Student: The target is a DUF6888 domain-containing protein from Cyanophyceae.

Target sequence: MPTVEQAFACVRVFSMLSTGYQPVHLFRYNPKTGIIYILAGVTESIEILIPPDGEWEFVYYDET

Starting minibinder: SSYYENYEASVIAGIFENGNYIYFIAFERDDKYLVFQIKTDKNGNILKDSSSLVDYDELKKLLDEFFEKAGDGIIIFYDPDGKYIKIIKN

Predicted starting complex, target first:
Amino acid sequence: MPTVEQAFACVRVFSMLSTGYQPVHLFRYNPKTGIIYILAGVTESIEILIPPDGEWEFVYYDET
Amino acid sequence: SSYYENYEASVIAGIFENGNYIYFIAFERDDKYLVFQIKTDKNGNILKDSSSLVDYDELKKLLDEFFEKAGDGIIIFYDPDGKYIKIIKN
Repeated sequence: MPTVEQAFACVRVFSMLSTGYQPVHLFRYNPKTGIIYILAGVTESIEILIPPDGEWEFVYYDET
Repeated sequence: SSYYENYEASVIAGIFENGNYIYFIAFERDDKYLVFQIKTDKNGNILKDSSSLVDYDELKKLLDEFFEKAGDGIIIFYDPDGKYIKIIKN
């Protein structure tokens, strides 16, 4: 189940994305890992993982 | 054997009182959504007493109250697939 810390992190992430006019393409919660996944950006290159403690991080991918 | 399982999530954000924002973040839980209501200033700082749990039916009730207060505000919706949905209230 999502934590309050994860909900706060989502708000911070969406606030930054909205300020930068970045669309959100995917917003998912995985109940097995407890991790929230967000895919955003016009080029779908902005990936964010939010673990149960709410300490979110960007995940950068090469185009490989 | 089974697919990578994800519960659907959604966010509804809007302008609340002179540039403050309100976010409704919903997660699917069994037969209804678990909804967080969170208020921020225009810079994304979370305001005091801004977190609460509401069910999806309560979310619809809060959105009606929000639209009444927002007046000419711009309301931005994200659907469960995370696609950007923009609704402008007159």

Tutor: All structures and effects here are computed, with outcomes taken from interface scores rather than experiments.

Student: What does I25->F + G82->N do to the binder?

Tutor: It is predicted to be deleterious. Binder I25, on strand 2, rests against target C10 and F27, while loop residue G82 only grazes the target. The mutant has no reliable placement. Phenylalanine may crowd the interface, but neither replacement is tested alone.

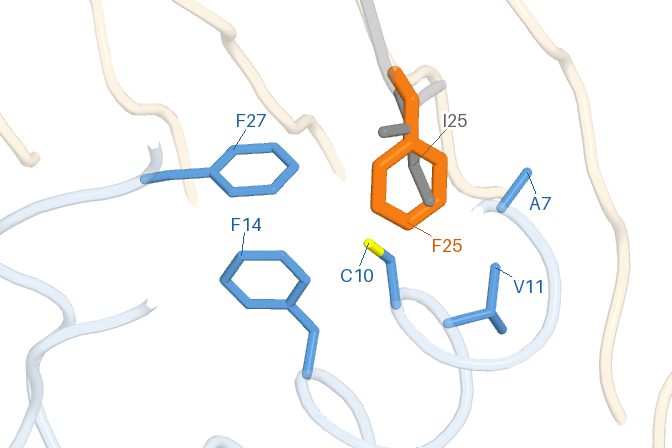
I25->F near target C10 and F27, with the old side chain gray, the new one orange and target residues blue. These views use one predicted model apiece and draw its polar contacts as dashes; the description keeps to bonds found in a majority of the models.

Student: And Y23->Q + I38->M?

Tutor: This mutant is inferior by the score. Binder Y23 and I38 both meet target V11, and I38 also touches A7 and F8 on that helix. The new arrangement is uncertain; a polar glutamine and a flexible methionine may cover this hydrophobic surface less well.

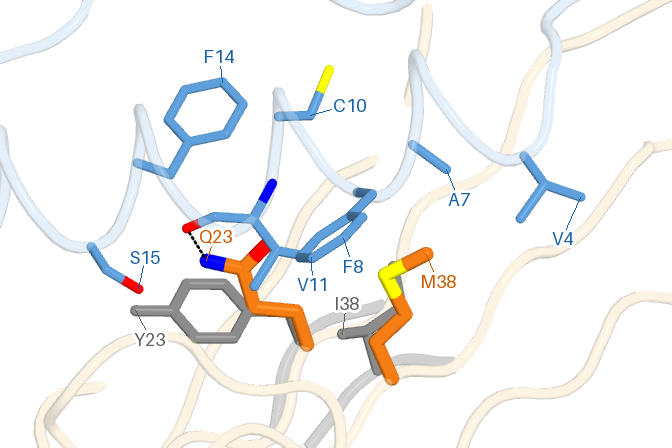
Y23->Q + I38->M beside target A7, F8 and V11.

Student: How does F27->H + K83->E fare?

Tutor: It is predicted to bind more weakly. The binder's F27 nestles among target P2, F27, Y29 and I36, whereas binder K83 is peripheral. No dependable complex emerges. Polar histidine plausibly suits that pocket poorly, though the charge reversal could contribute.

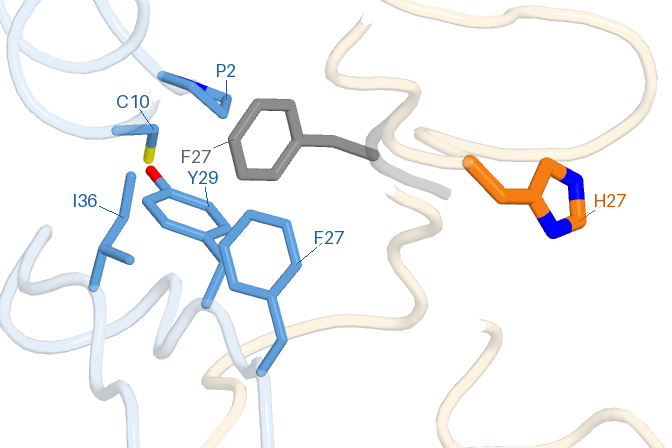
F27->H overlaid on the parent pose, among target P2, F27, Y29 and I36.

Student: What about S10->T + Y78->F?

Tutor: The pair is inferior by the score. Binder S10 skims target F27, and binder Y78 leans on target V24. The mutant cannot be placed with confidence, leaving it unclear whether the added methyl or the missing hydroxyl matters.

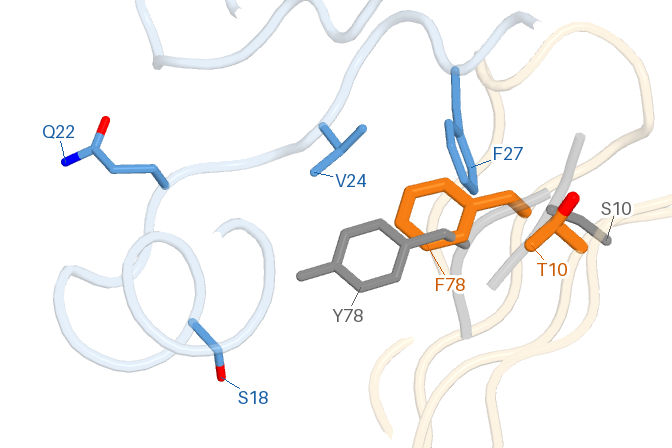
S10->T + Y78->F overlaid on the parent pose, near target V24 and F27.

Student: What happens with F27->Y?

Tutor: Weaker binding is predicted, with no trustworthy pose. The only addition is a hydroxyl, so the pocket around target P2, F27, Y29 and I36 may lack room or a hydrogen-bond partner for it.

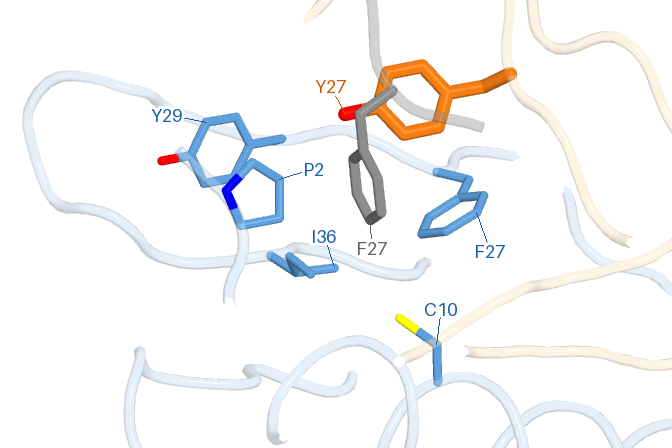
F27->Y overlaid on the parent pose, among target P2, F27, Y29 and I36.

Student: And I38->F?

Tutor: That is predicted to be deleterious. Isoleucine on strand 3 fits against target A7, F8 and V11, while the mutant's position is unresolved. Both side chains are hydrophobic, which suggests a problem of size or shape.

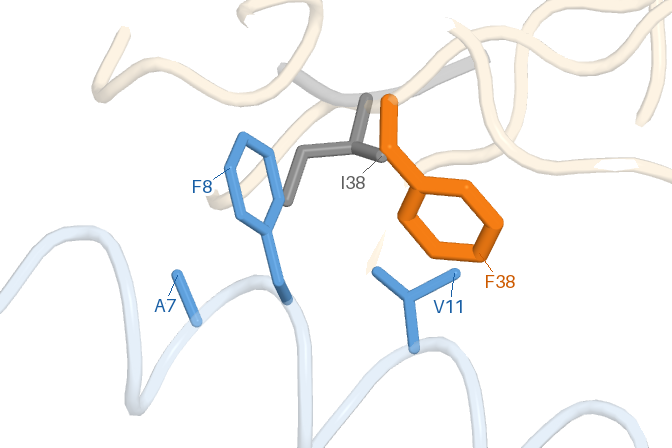
I38->F overlaid on the parent pose, against target A7, F8 and V11.

Student: What comes of A9->G + Y84->I?

Tutor: It is predicted to be neutral, so the parent sequence stays. Binder A9 touches target F27 and shares a backbone hydrogen bond with it; glycine keeps neither contact, and I84 remains marginal. The binder shifts, and its I25 leaves target F27. However, binder S10 now meets that residue and G82 bonds to its backbone, perhaps compensating.

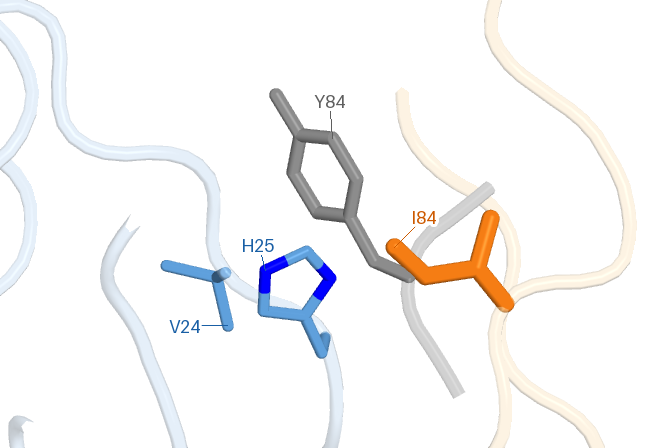
Y84->I near target V24 and H25, with the old binder overlaid on the new pose.

Student: How about F27->Q + I38->Y?

Tutor: By the score it is inferior, and no convincing complex forms in the model. Glutamine removes a ring from the pocket by target Y29, while tyrosine adds bulk by target A7 and F8. Either could be responsible.

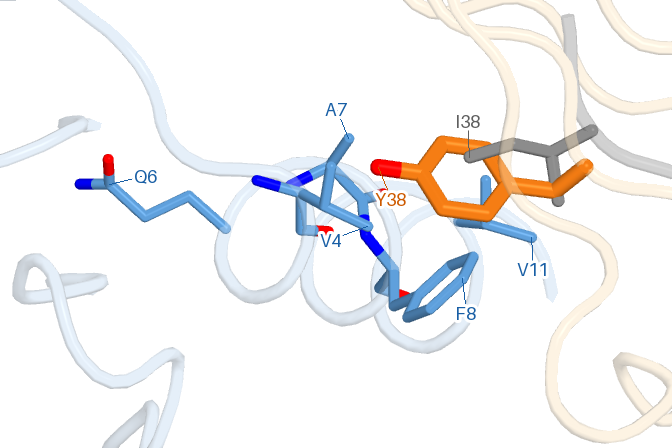
I38->Y overlaid on the parent pose, beside target A7, F8 and V11.

Student: What does N6->Y do?

Tutor: It is predicted to bind far more tightly and becomes the parent sequence. Asparagine in this loop contacts target R28; tyrosine reaches both R28 and N30, probably because its ring offers a broader surface. The pose also shifts: binder Y4 meets target K32, and binder Y78 contacts target H25 and hydrogen-bonds to its backbone, while binder R29 leaves target M1. The gain may therefore extend beyond the ring itself.

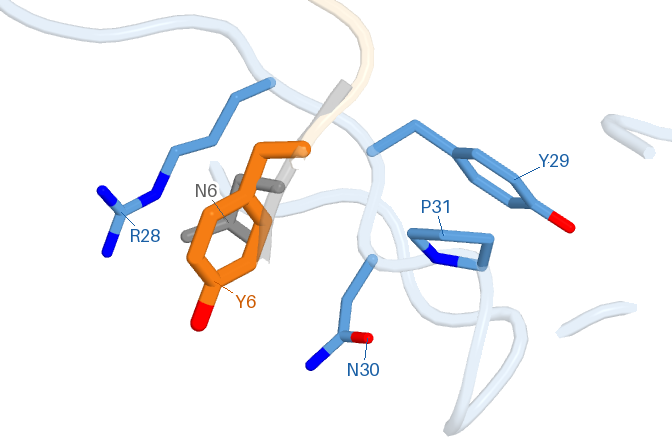
N6->Y beside target R28 and N30.

Student: And V11->I on that parent sequence?

Tutor: It is far inferior by the score. Binder V11, on strand 1, sits against target F14 and F27, but isoleucine only brushes F27. Binder I12 instead engages target C10, F14 and F27, suggesting that the strand rearranges.

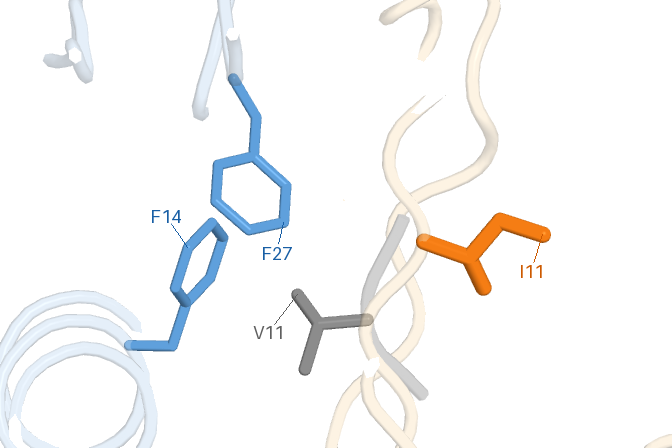
V11->I near target F14 and F27.

Student: What about A9->V + F36->W?

Tutor: Much weaker binding is predicted. Binder A9 lies at the backbone pairing with target F27, and binder F36 covers target P2, T3, V4 and A7. The mutant lacks a credible placement. Both replacements add bulk, and either might force the surfaces apart.

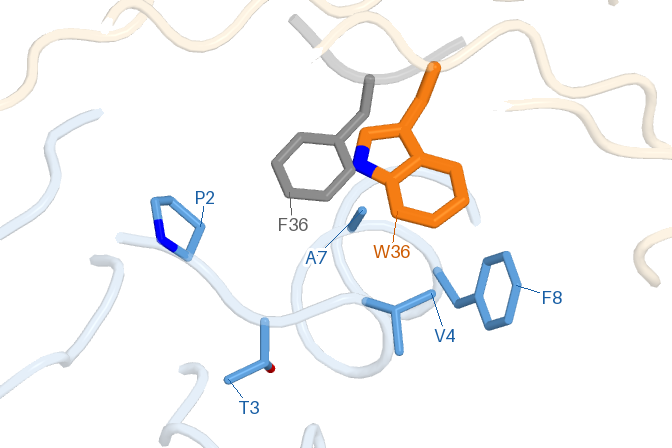
F36->W beside target P2, T3, V4 and A7.

Student: How does F27->L compare?

Tutor: It is predicted to be strongly deleterious, with no settled binding geometry. Leucine is hydrophobic, but presumably cannot fill the space among target P2, F27, Y29 and I36 as the flat ring does.

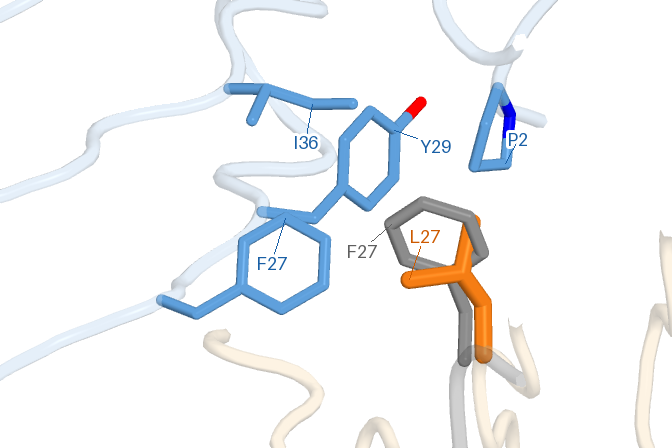
F27->L among target P2, F27, Y29 and I36.

Student: And V11->I + G73->K?

Tutor: This mutant is superior by the score, and both replacements enter the parent sequence. Here I11 keeps valine's contacts with target F14 and F27, and binder R29 regains target M1. Position 73, on strand 5, has no lasting target contact before or after. Since V11->I alone fares so poorly, lysine seems to help indirectly, but the contacts do not show how.

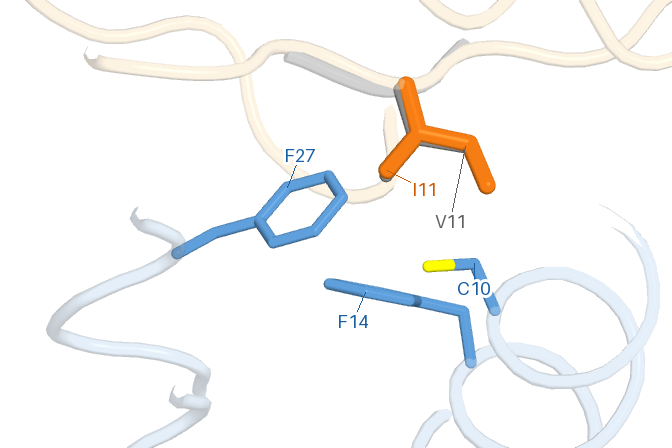
V11->I beside target C10, F14 and F27.

Student: What is the effect of F16->D?

Tutor: The prediction is neutral, and it is not kept. Neither side chain engages the target steadily. Elsewhere, the backbone of binder G44 gains a hydrogen bond to target R12 while binder Y23 loses one to target S15, possibly an even trade.

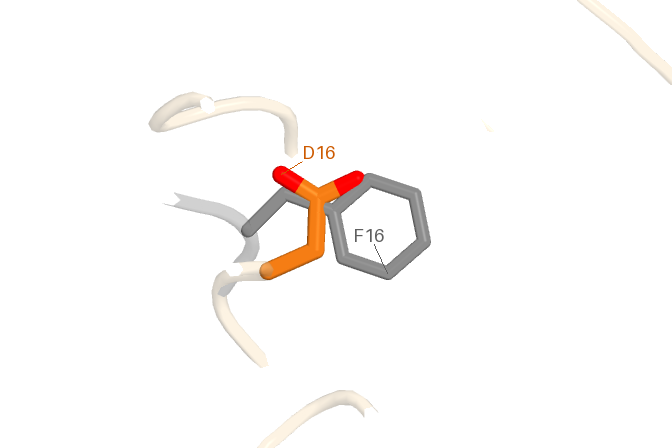
F16->D, with no target residue near enough to draw.

Student: And I11->W?

Tutor: It is predicted to bind far more weakly. Isoleucine contacts target F14 and F27, whereas tryptophan scarcely reaches F27. Binder A9 also loses its backbone bond to target F27, so the large ring may pry the paired strands apart.

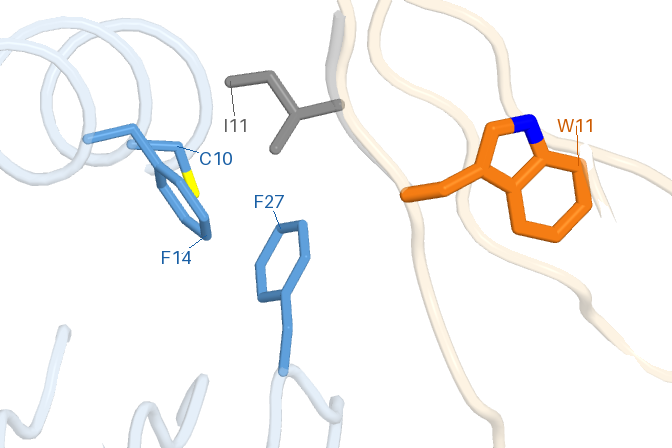
I11->W near target C10, F14 and F27.

Student: What does Y4->D + Q37->I give?

Tutor: The pair is predicted to be beneficial and is carried forward. Binder Y4 touches target N30 in the parent sequence, but aspartate makes no persistent contact, nor does either residue at 37. Binder R29 also loses target M1. These contacts do not explain the gain; isoleucine's preference for strands might stabilize strand 3, but neither replacement is isolated.

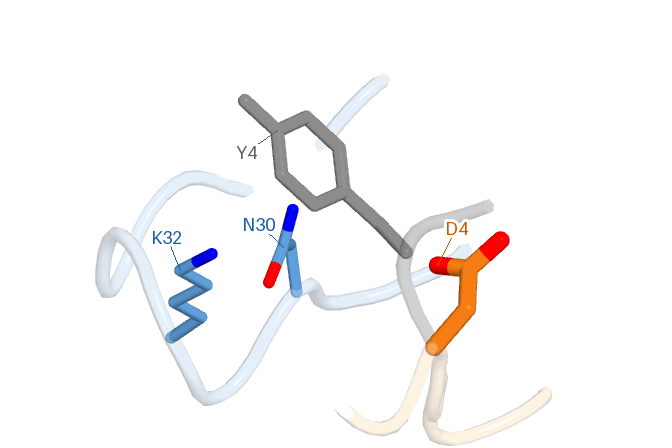
Y4->D near target N30 and K32.

Student: How about Y6->W + I11->M?

Tutor: It is inferior to the parent sequence by the score. Both positions keep their partners, with W6 adding target Y29 and Y37, and M11 adding target C10 and V11. Touching more residues need not mean fitting better, and the contacts leave the decline unexplained.

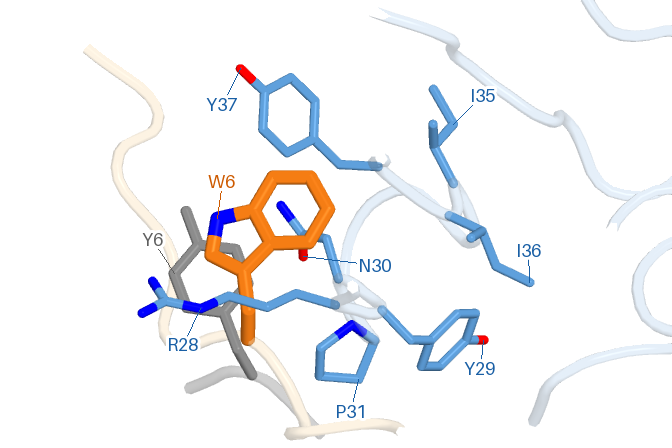
Y6->W beside target R28, Y29, N30 and Y37.

Student: And E8->P + A9->S?

Tutor: A strongly deleterious effect is predicted. Position 8 stays marginal, while S9 loses alanine's backbone bond and close contact with target F27. The pose shifts, and despite some new contacts, binder I11 leaves target F14 and F27, and binder F27 leaves target Y29. Proline may distort strand 1, although serine could share the blame.

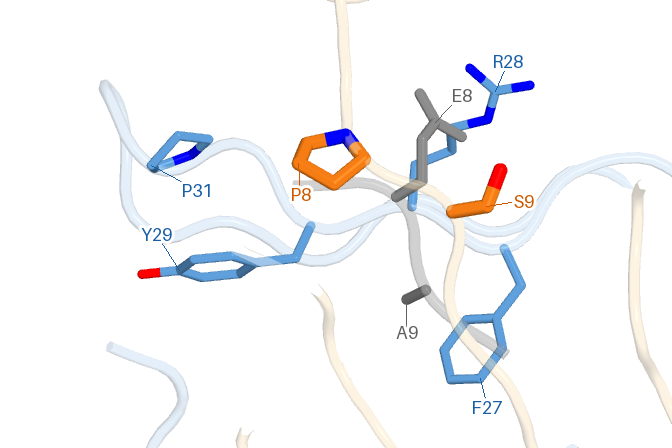
E8->P + A9->S near target F27, R28 and Y29, with the old binder overlaid on the new pose.

Student: Which design ranks highest overall?

Tutor: The one carrying Y4->D + N6->Y + V11->I + Q37->I + G73->K. It is far superior to the start by the score, and its interface is confidently predicted.

Final sequence: SSYDEYYEASIIAGIFENGNYIYFIAFERDDKYLVFIIKTDKNGNILKDSSSLVDYDELKKLLDEFFEKAGDKIIIFYDPDGKYIKIIKN

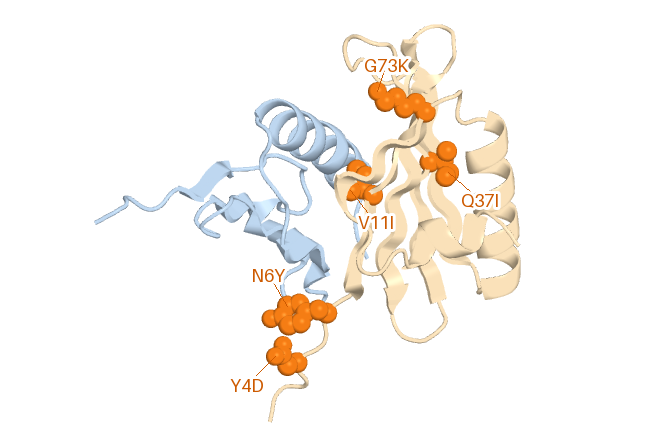
The final complex, with the target pale blue, the binder pale orange and side chains that differ from the start as orange spheres.

Student: What does this target want from a binder?

Tutor: The predictions favor a paired strand, with binder Y7 and A9 bonded to the backbones of target Y29 and F27, surrounded by closely fitted hydrophobic side chains. Binder position 27 prefers phenylalanine to tyrosine or leucine. Binder Y23, I25, F36 and I38 cover the target helix around A7, F8 and V11, while binder Y78 bonds to the backbone of target H25. Tyrosine at binder position 6, against target R28 and N30, is the clearest single gain. Binder position 11 suits a modest branched residue: valine, or isoleucine when accompanied by K73.

They disfavor large rings at binder positions 11 and 38. Less certainly, because the evidence comes from paired replacements, they also disfavor histidine or glutamine at 27, extra bulk at 9, 25 or 36, and proline in the pairing strand.